Side-chain swaps in a minibinder against a Brassica carinata chromo domain-containing protein

The target was a chromo domain-containing protein from Brassica carinata, possibly a single domain of it.

Target sequence: MTLSVLDCDLMTEIKRYYAEDVQVMEIIDELKKKPDSKKHFTWRQDTLRRKSKLVVPAVVTLKNKILEWLHGSSSSGHSGREATHQRVKSLFYWKRMILSDILLKQPEKILERKMVKRQGRAATQVLVKWVDQREEEAIWEFLFDLQKKYPSFEP

Starting binder sequence: SPVVFASKESTRKVIEVFKEVVEKGGLSDEERKYVERYIKLMENNLGEMGTRLVIKMLKDVLIIVSRLNSKNREMLMRKIREAIKELQ

The predicted pose of the binder on its target:
């Protein structure tokens, strides 16, 4: 797969996923109204860029697809993997690098409870179902840590 | 899984639910601006929004409505939940 073919396929996938990210769609919407409304961002030919890098929406499925495509391309190329990774970083603006983990997921309910030892003392762990996630994505959390992070949540 | 787009009709129904939240919810100024931002985004992008995104927006507004001290709270929550169910 040549770079021009890869870029075409990657750009098509990136553009499809704009529709899955509120912040990306809001940036695009504002740029359509007023092209200089968002510092460092441009909207041209249905493509969102920041400082000339392609903006990648914060979607895990998309990230994995991009990495798989670039891995397949580099395994057939003349460049080492380190050089390919540097080229990837220079081509893409990964939206997660702007978004810190300040967009906290919200706990929905507790599925299970158990007692464990934490540093030699009894502690409660809870299996947390998160808003917008499936039950099989639930994670065990220490109840104390959960209550610190989400003081309004009533377990 | 691939991006599935919400239809223009489905999105318009969600817009009408959010407008009713704004009209009848007794929202604070901050809450009203939040919901109106979503209405504006949906109106500008009919047929171009992922179904998962529209469901997320509904769930965000459901959280806002669930916290209201308003006589319309339960009715608005029911409408939002019905809209989510229709999209799933």
């Amino acid at each position: 797969m040549t770079l021009s073919v890869l870029d075409c396929d990657l750009m098509t996938e990136i553009k499809r996923y704009y529709a899955e990210d509120v912040q990306v769609m809001e940036i695009i919407d504002e740029l359509k109204k007023k092209p200089d409304s968002k510092k460092h961002f441009t909207w041209r030919q249905d493509t969102l860029r920041r400082k000339s890098k392609l903006v990648v929406p914060a979607v895990v499925t998309l990230k994995n697809k991009i990495l798989e495509w670039l891995h397949g391309s580099s395994s057939s190329g003349h460049s080492g993997r380190e050089a390919t990774h540097q080229r990837v970083k220079s081509l893409f603006y990964w939206k997660r690098m702007i978004l810190s983990d300040i967009l906290l997921k919200q706990p929905e309910k507790i599925l299970e409870r158990k007692m464990v030892k934490r540093q030699g003392r009894a502690a409660t762990q809870v299996l947390v179902k998160w808003v917008d996630q499936r039950e099989e994505e639930a994670i065990w959390e220490f109840l104390f840590d959960l209550q610190k992070k989400y003081p309004s949540f009533e377990p | 899984s691939p991006v599935v787009f919400a239809s223009k009709e489905s999105t318009r129904k969600v817009i009408e639910v959010f407008k009713e939240v704004v009209e009848k919810g007794g929202l604070s100024d901050e809450e009203r601006k939040y919901v109106e931002r979503y209405i504006k985004l949906m109106e500008n992008n009919l047929g171009e929004m992922g179904t998962r995104l529209v469901i997320k927006m509904l769930k965000d507004v459901l959280i806002i409505v669930s916290r209201l001290n308003s006589k319309n709270r339960e009715m608005l929550m029911r409408k939002i939940r019905e809209a989510i169910k229709e999209l799933q």

Every binding outcome here rests on predicted structures, and neither structures nor outcomes were measured.

1. Upon M49F, the complex with the target was predicted to form more readily. Binder position 49, in the loop between the second and third helices, lay against target M25 both before and after the swap. A rigid aromatic ring may have covered that methionine better than a flexible chain did. The pose also shifted: binder L41 reached target D29, L53 reached target A19, and E48 formed a salt bridge with target K32. The salt bridge from binder K40 to target E30 and the hydrogen bond from N44 to target D29 were lost. This candidate became the parent.

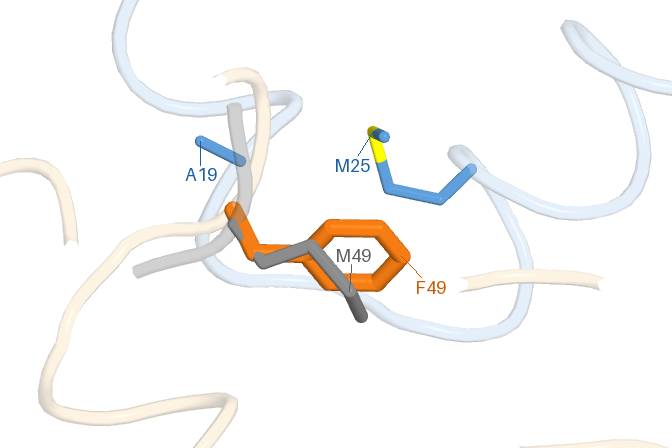
M49F beside target A19 and M25, with the old side chain in gray, the new one in orange and target residues in blue. Here and below, any dashes link polar atoms that lie close in one sampled model; the text counts only contacts that most of the models share.

2. The F5S+F49L+R52K variant performed far worse than the parent in the prediction. Binder F5, in the N-terminal loop, had rested on target R16 and A19, whereas serine made no lasting contact. L49 still met target M25. In the third helix, K52 stayed against target E20 but lacked the salt bridge made by arginine, so keeping the charge did not keep the pairing. Binder L41 also left target D29. Any of these changes could have contributed, and the parent was retained.

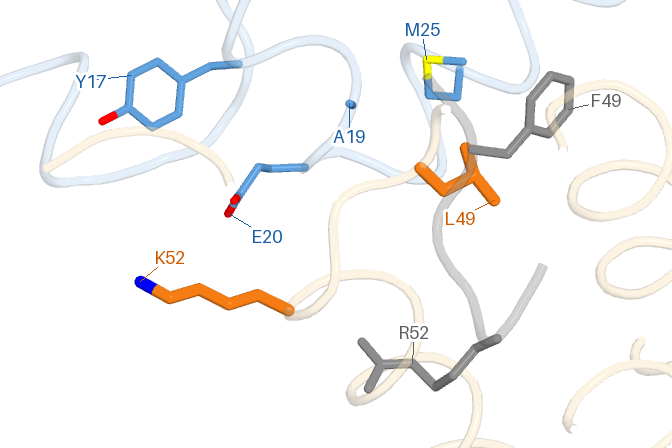
F49L and R52K with target Y17, A19, E20 and M25.

3. The F49M+R67Q variant was expected to bind much less tightly than the parent. The restored methionine still touched target M25, and binder N44 regained its hydrogen bond to target D29 while L41 lost contact with that residue. Position 67, in the third helix, had no stable target contact as arginine or glutamine. Undoing the earlier swap probably accounted for part of the loss, but the contacts did not explain its size. Neither swap was kept.

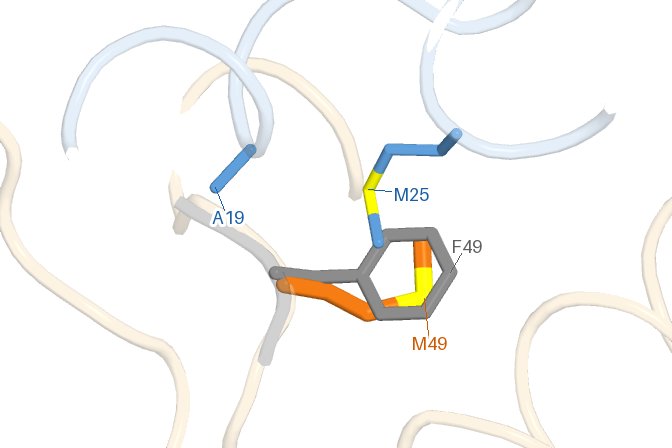
F49M with target A19 and M25.

4. With N44T+N45M+L53I, the modelled complex was far looser than with the parent. No reliable pose emerged, so only the old contacts could be read. Binder N44, in the second helix, had only grazed target D29 and K33. N45, in the following loop, had touched target M25 and hydrogen-bonded to D29, a bond that a methionine side chain could not replace. L53, in the third helix, had nestled against target A19, E20, D21 and V22, where a beta-branched isoleucine might fit differently. The swaps could not be separated, and all were discarded.

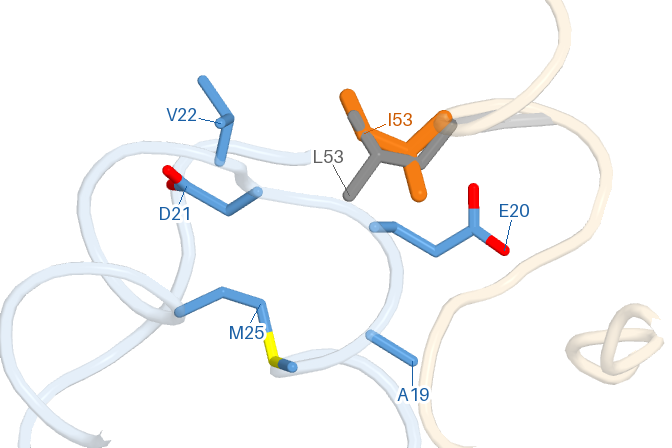
L53I, laid onto the parent's pose, with target A19, E20, D21, V22 and M25.

5. For D60N, predicted binding was about flat. Binder D60, in the third helix, had made no persistent contact, while the neutral asparagine touched L104 in a target loop. That added contact brought no clear benefit in this setting, and the parent stayed unchanged.

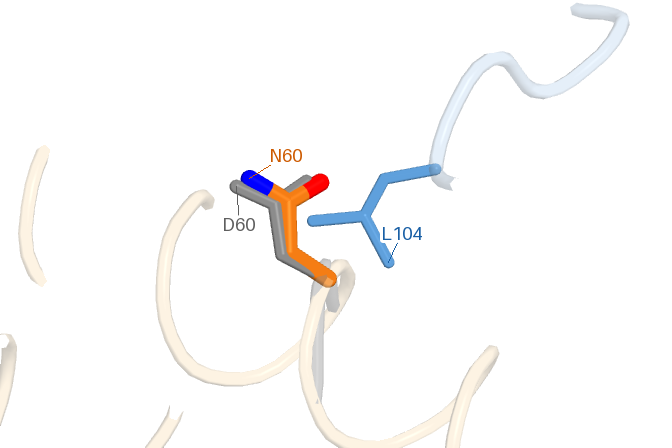
D60N with target L104, the parent laid onto the candidate's pose.

6. The computed binding call for Y34P+I64S was a gain. Neither position 34, in the binder's second helix, nor position 64, in its third, held a steady target contact before or after, so the contacts left the result unexplained. Both swaps removed bulky side chains, and proline constrains the backbone, which suggested an indirect effect on the binder's shape. The pair was carried forward as the new parent.

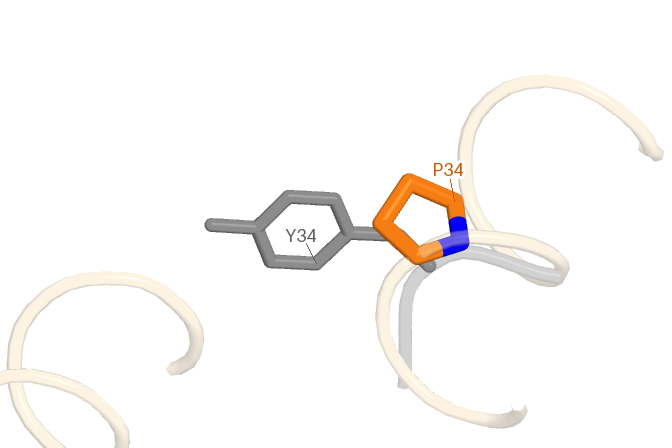
Y34P, with no target residue near enough to be drawn.

7. Upon R67G, the complex was predicted to form about as readily as before. Neither residue at binder position 67 engaged the target steadily, consistent with the arginine being dispensable in this pose. Elsewhere, binder K40 came near the like charge of target K33, without evident cost. The parent kept R67.

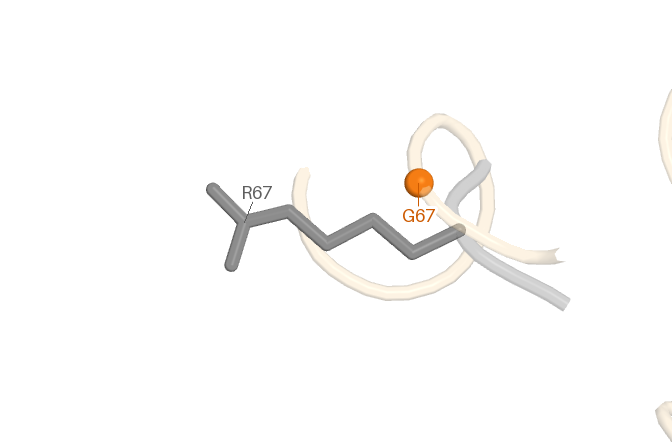
R67G, with no target residue within drawing range.

8. Against the target, the S1N+L41Y+R52L variant fared far worse than the parent in the model. Its placement was too uncertain to assign contacts. In the parent, the backbone of the terminal S1 had hydrogen-bonded to target Y17, L41 in the second helix had lain against target M25, E26 and D29, and R52 had paired with target E20. Leucine could not form that salt bridge, and tyrosine may have been too bulky against the target helix. The candidate was set aside.

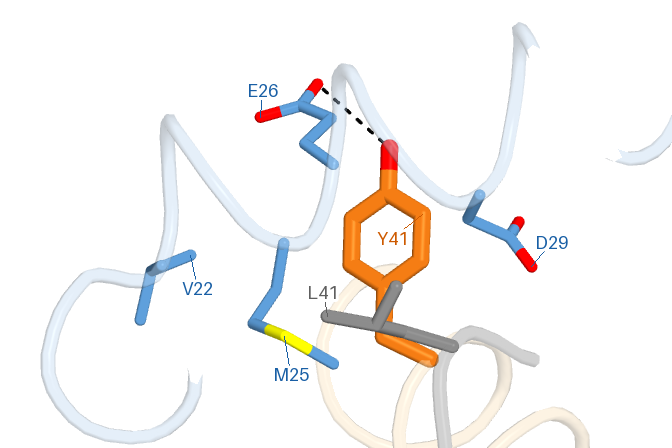
L41Y with target V22, M25, E26 and D29.

9. The L41H+L53R variant was expected to hold the target far more weakly than the parent. It yielded no dependable pose. Binder L41 had covered target M25, E26 and D29, and L53 had covered target E20, D21 and V22. Although acidic residues bordered both sites, a polar ring and a positive charge did not serve in place of the leucines. This suggested that shape and nonpolar contact mattered more here than charge pairing. The parent was unchanged.

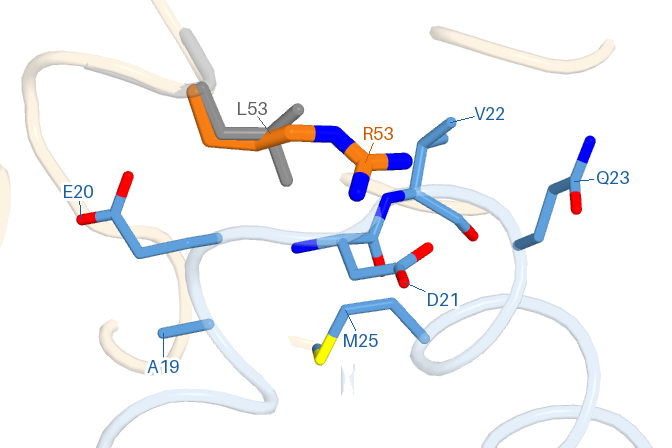
L53R, placed on the parent's pose, with target A19, E20, D21, V22, Q23 and M25.

10. The complex bearing L41R+L53Y was predicted to be much looser than the parent's. Again the binder could not be placed with confidence. Arginine at 41 might have paired with target E26 or D29, and tyrosine at 53 offered a larger surface to target V22, yet no benefit appeared. Both were larger than leucine, so crowding was a plausible cause, though neither was tested alone. Both leucines were retained.

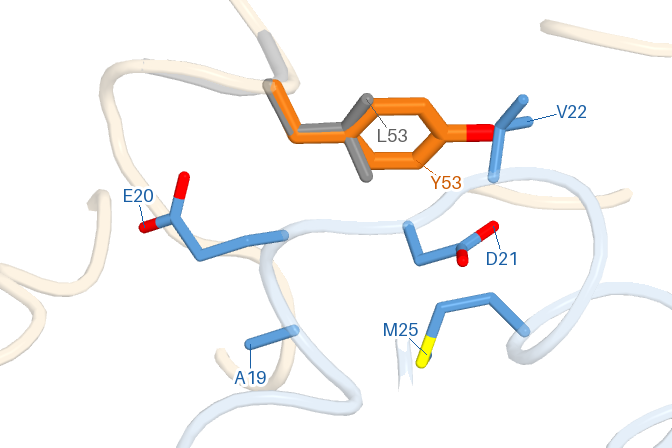
L53Y, superposed on the parent's pose, with target A19, E20, D21, V22 and M25.

11. For L41W, predicted binding was sharply down. No trustworthy pose was obtained, and this time the effect belonged to a single swap. Tryptophan is hydrophobic, so nonpolar character alone was evidently insufficient against target M25, E26 and D29. Together with the tyrosine, histidine and arginine candidates, it pointed to a site with little room beyond a leucine. L41 stayed.

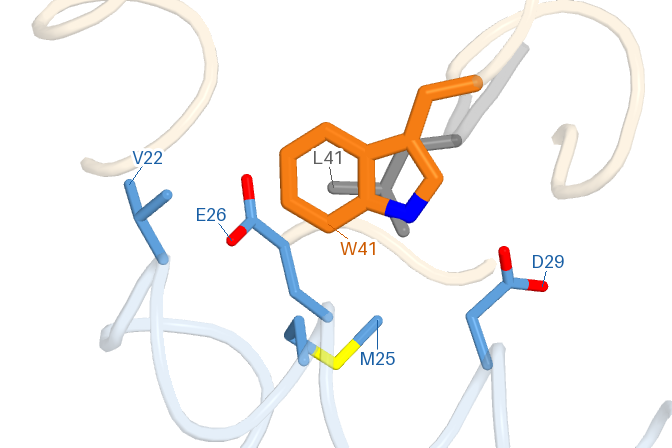
L41W with target V22, M25, E26 and D29.

12. The predicted binding call for F49W+D60N+V61I was a large gain. W49 kept the contact with target M25 and extended to V22. Binder positions 60 and 61, previously without steady contacts, now engaged a target loop. N60 hydrogen-bonded to the backbone of target L103 and L104, lay against L103, K105 and Q106, and bonded to Q106 through its own backbone. An amide can donate hydrogen bonds to backbone carbonyls, which aspartate ordinarily cannot. Next to it in the third helix, I61 met target L103. The pose shifted, bringing binder F18 to target L103, E30 to target K148 and E31 to target I102, while N45 lost a hydrogen bond to target K32. D60N alone had made little difference in an earlier parent, so the gain could not be assigned to one swap. All three entered the new parent.

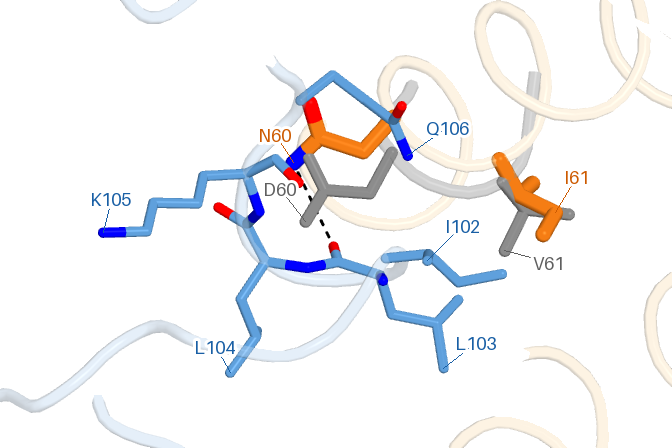
D60N and V61I with target I102, L103, L104, K105 and Q106, the preceding parent laid onto the candidate's pose.

13. Upon S28L+W49M+S64Q, the complex was predicted to form far less readily. Binder S28, in a loop, had only brushed target P151, and leucine made fuller contact. M49 kept target M25 but lost V22. Q64 exchanged the serine's contact with target I102 for a hydrogen bond to target Q106. Binder E31 and V35 also left I102, and P34 moved from target D101 to I102. New contacts from E31 to target S152 and from L41 to target V22 did not compensate. The missing aromatic ring and the rearrangement around I102 were both plausible causes. None of the swaps was kept.

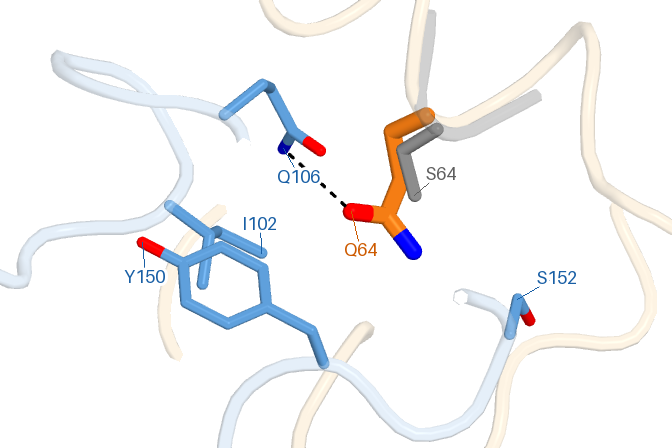
S64Q with target I102, Q106, Y150 and S152.

14. The S28D+G50S+R67M variant performed far worse than the parent in the prediction. No credible pose was found. Binder G50, in the loop after W49, had formed a backbone-to-backbone hydrogen bond with target A19, a close approach that a side chain might disturb. R67, idle in earlier parents, had by now hydrogen-bonded to target Q106 and the backbone of P107 and rested on S152 and F153. Methionine could not supply those bonds. S28D added a charge near target P151, with unknown effect. The parent stood.

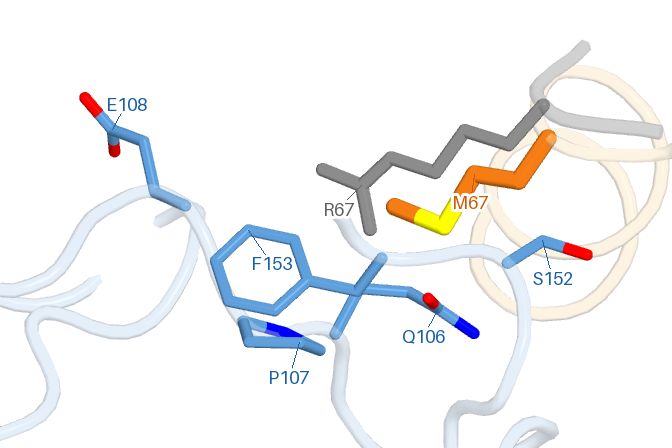
R67M, laid onto the parent's pose, with target Q106, P107, E108, S152 and F153.

15. The W49L+K56W+R67L variant was expected to bind much less tightly than the parent. L49 touched target M25 but not V22. W56, in the third helix, reached V22 instead, where lysine had only skimmed target L99, L103 and L104. L67 retained none of the arginine's contacts. In the shifted pose, binder V3 lost its backbone hydrogen bond to target R16, F5 left R16, and F18 left target L103. Binder N44 regained target D29, while K40 approached the like-charged target K33. Hydrophobic bulk at 56 apparently did not offset the losses, and the candidate was dropped.

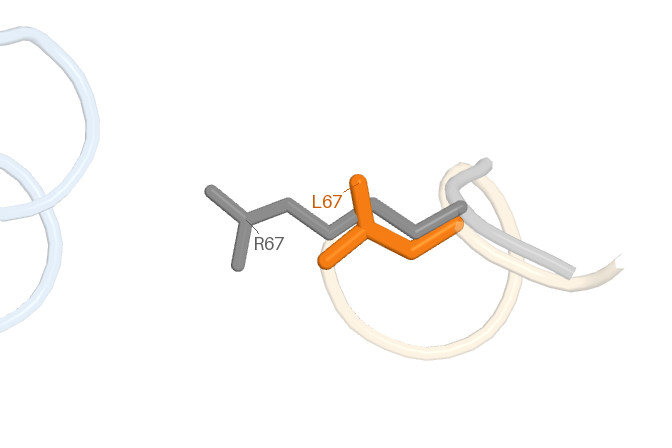
R67L, with the parent laid onto the candidate's pose and no target residue near enough to be drawn.

The best design was candidate 12, which carried Y34P+M49W+D60N+V61I+I64S relative to the start. It was predicted to bind far better than the starting binder, with a confidently modelled interface.

Final binder sequence: SPVVFASKESTRKVIEVFKEVVEKGGLSDEERKPVERYIKLMENNLGEWGTRLVIKMLKNILISVSRLNSKNREMLMRKIREAIKELQ

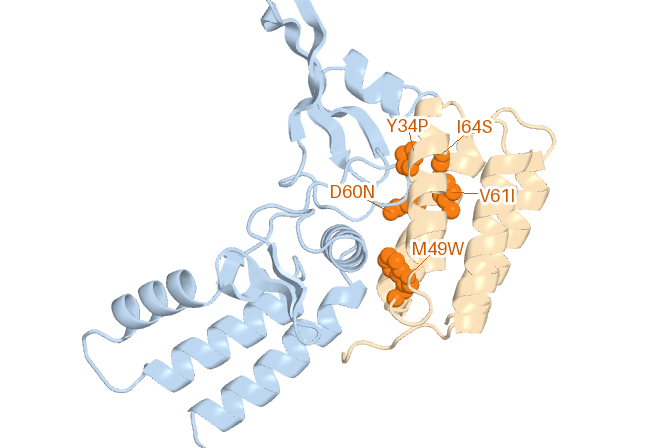
The whole final complex, with the target in pale blue, the binder in pale orange and side chains differing from the start as orange spheres.

The predictions favored a binder spanning two regions of the target. On the helical stretch from target R16 to K32, they favored an aromatic residue at binder position 49 over M25, with tryptophan also reaching V22, and leucines at 41 and 53. Binder G50 bonded to the backbone of target A19, V3 and F5 covered target R16, and R37, E48 and R52 formed salt bridges with target E26, K32 and E20, respectively.

At the target loop from D101 to P107, the favored design placed nonpolar F18, V35, I61 and M57 around L103, with Y38 hydrogen-bonded to D101 and the small P34 and S64 beside D101 and I102. It used an amide at 60 for the loop's backbone and arginine at 67 for target Q106 and P107.

The predictions disfavored larger or polar residues at binder 41, methionine or leucine at 49, replacement of F5, G50, R52 or L53, and loss of R67 once it had engaged the target. Of these, only L41W and the preference for phenylalanine over methionine at 49 were isolated by single swaps, and the rest were inferred from combinations.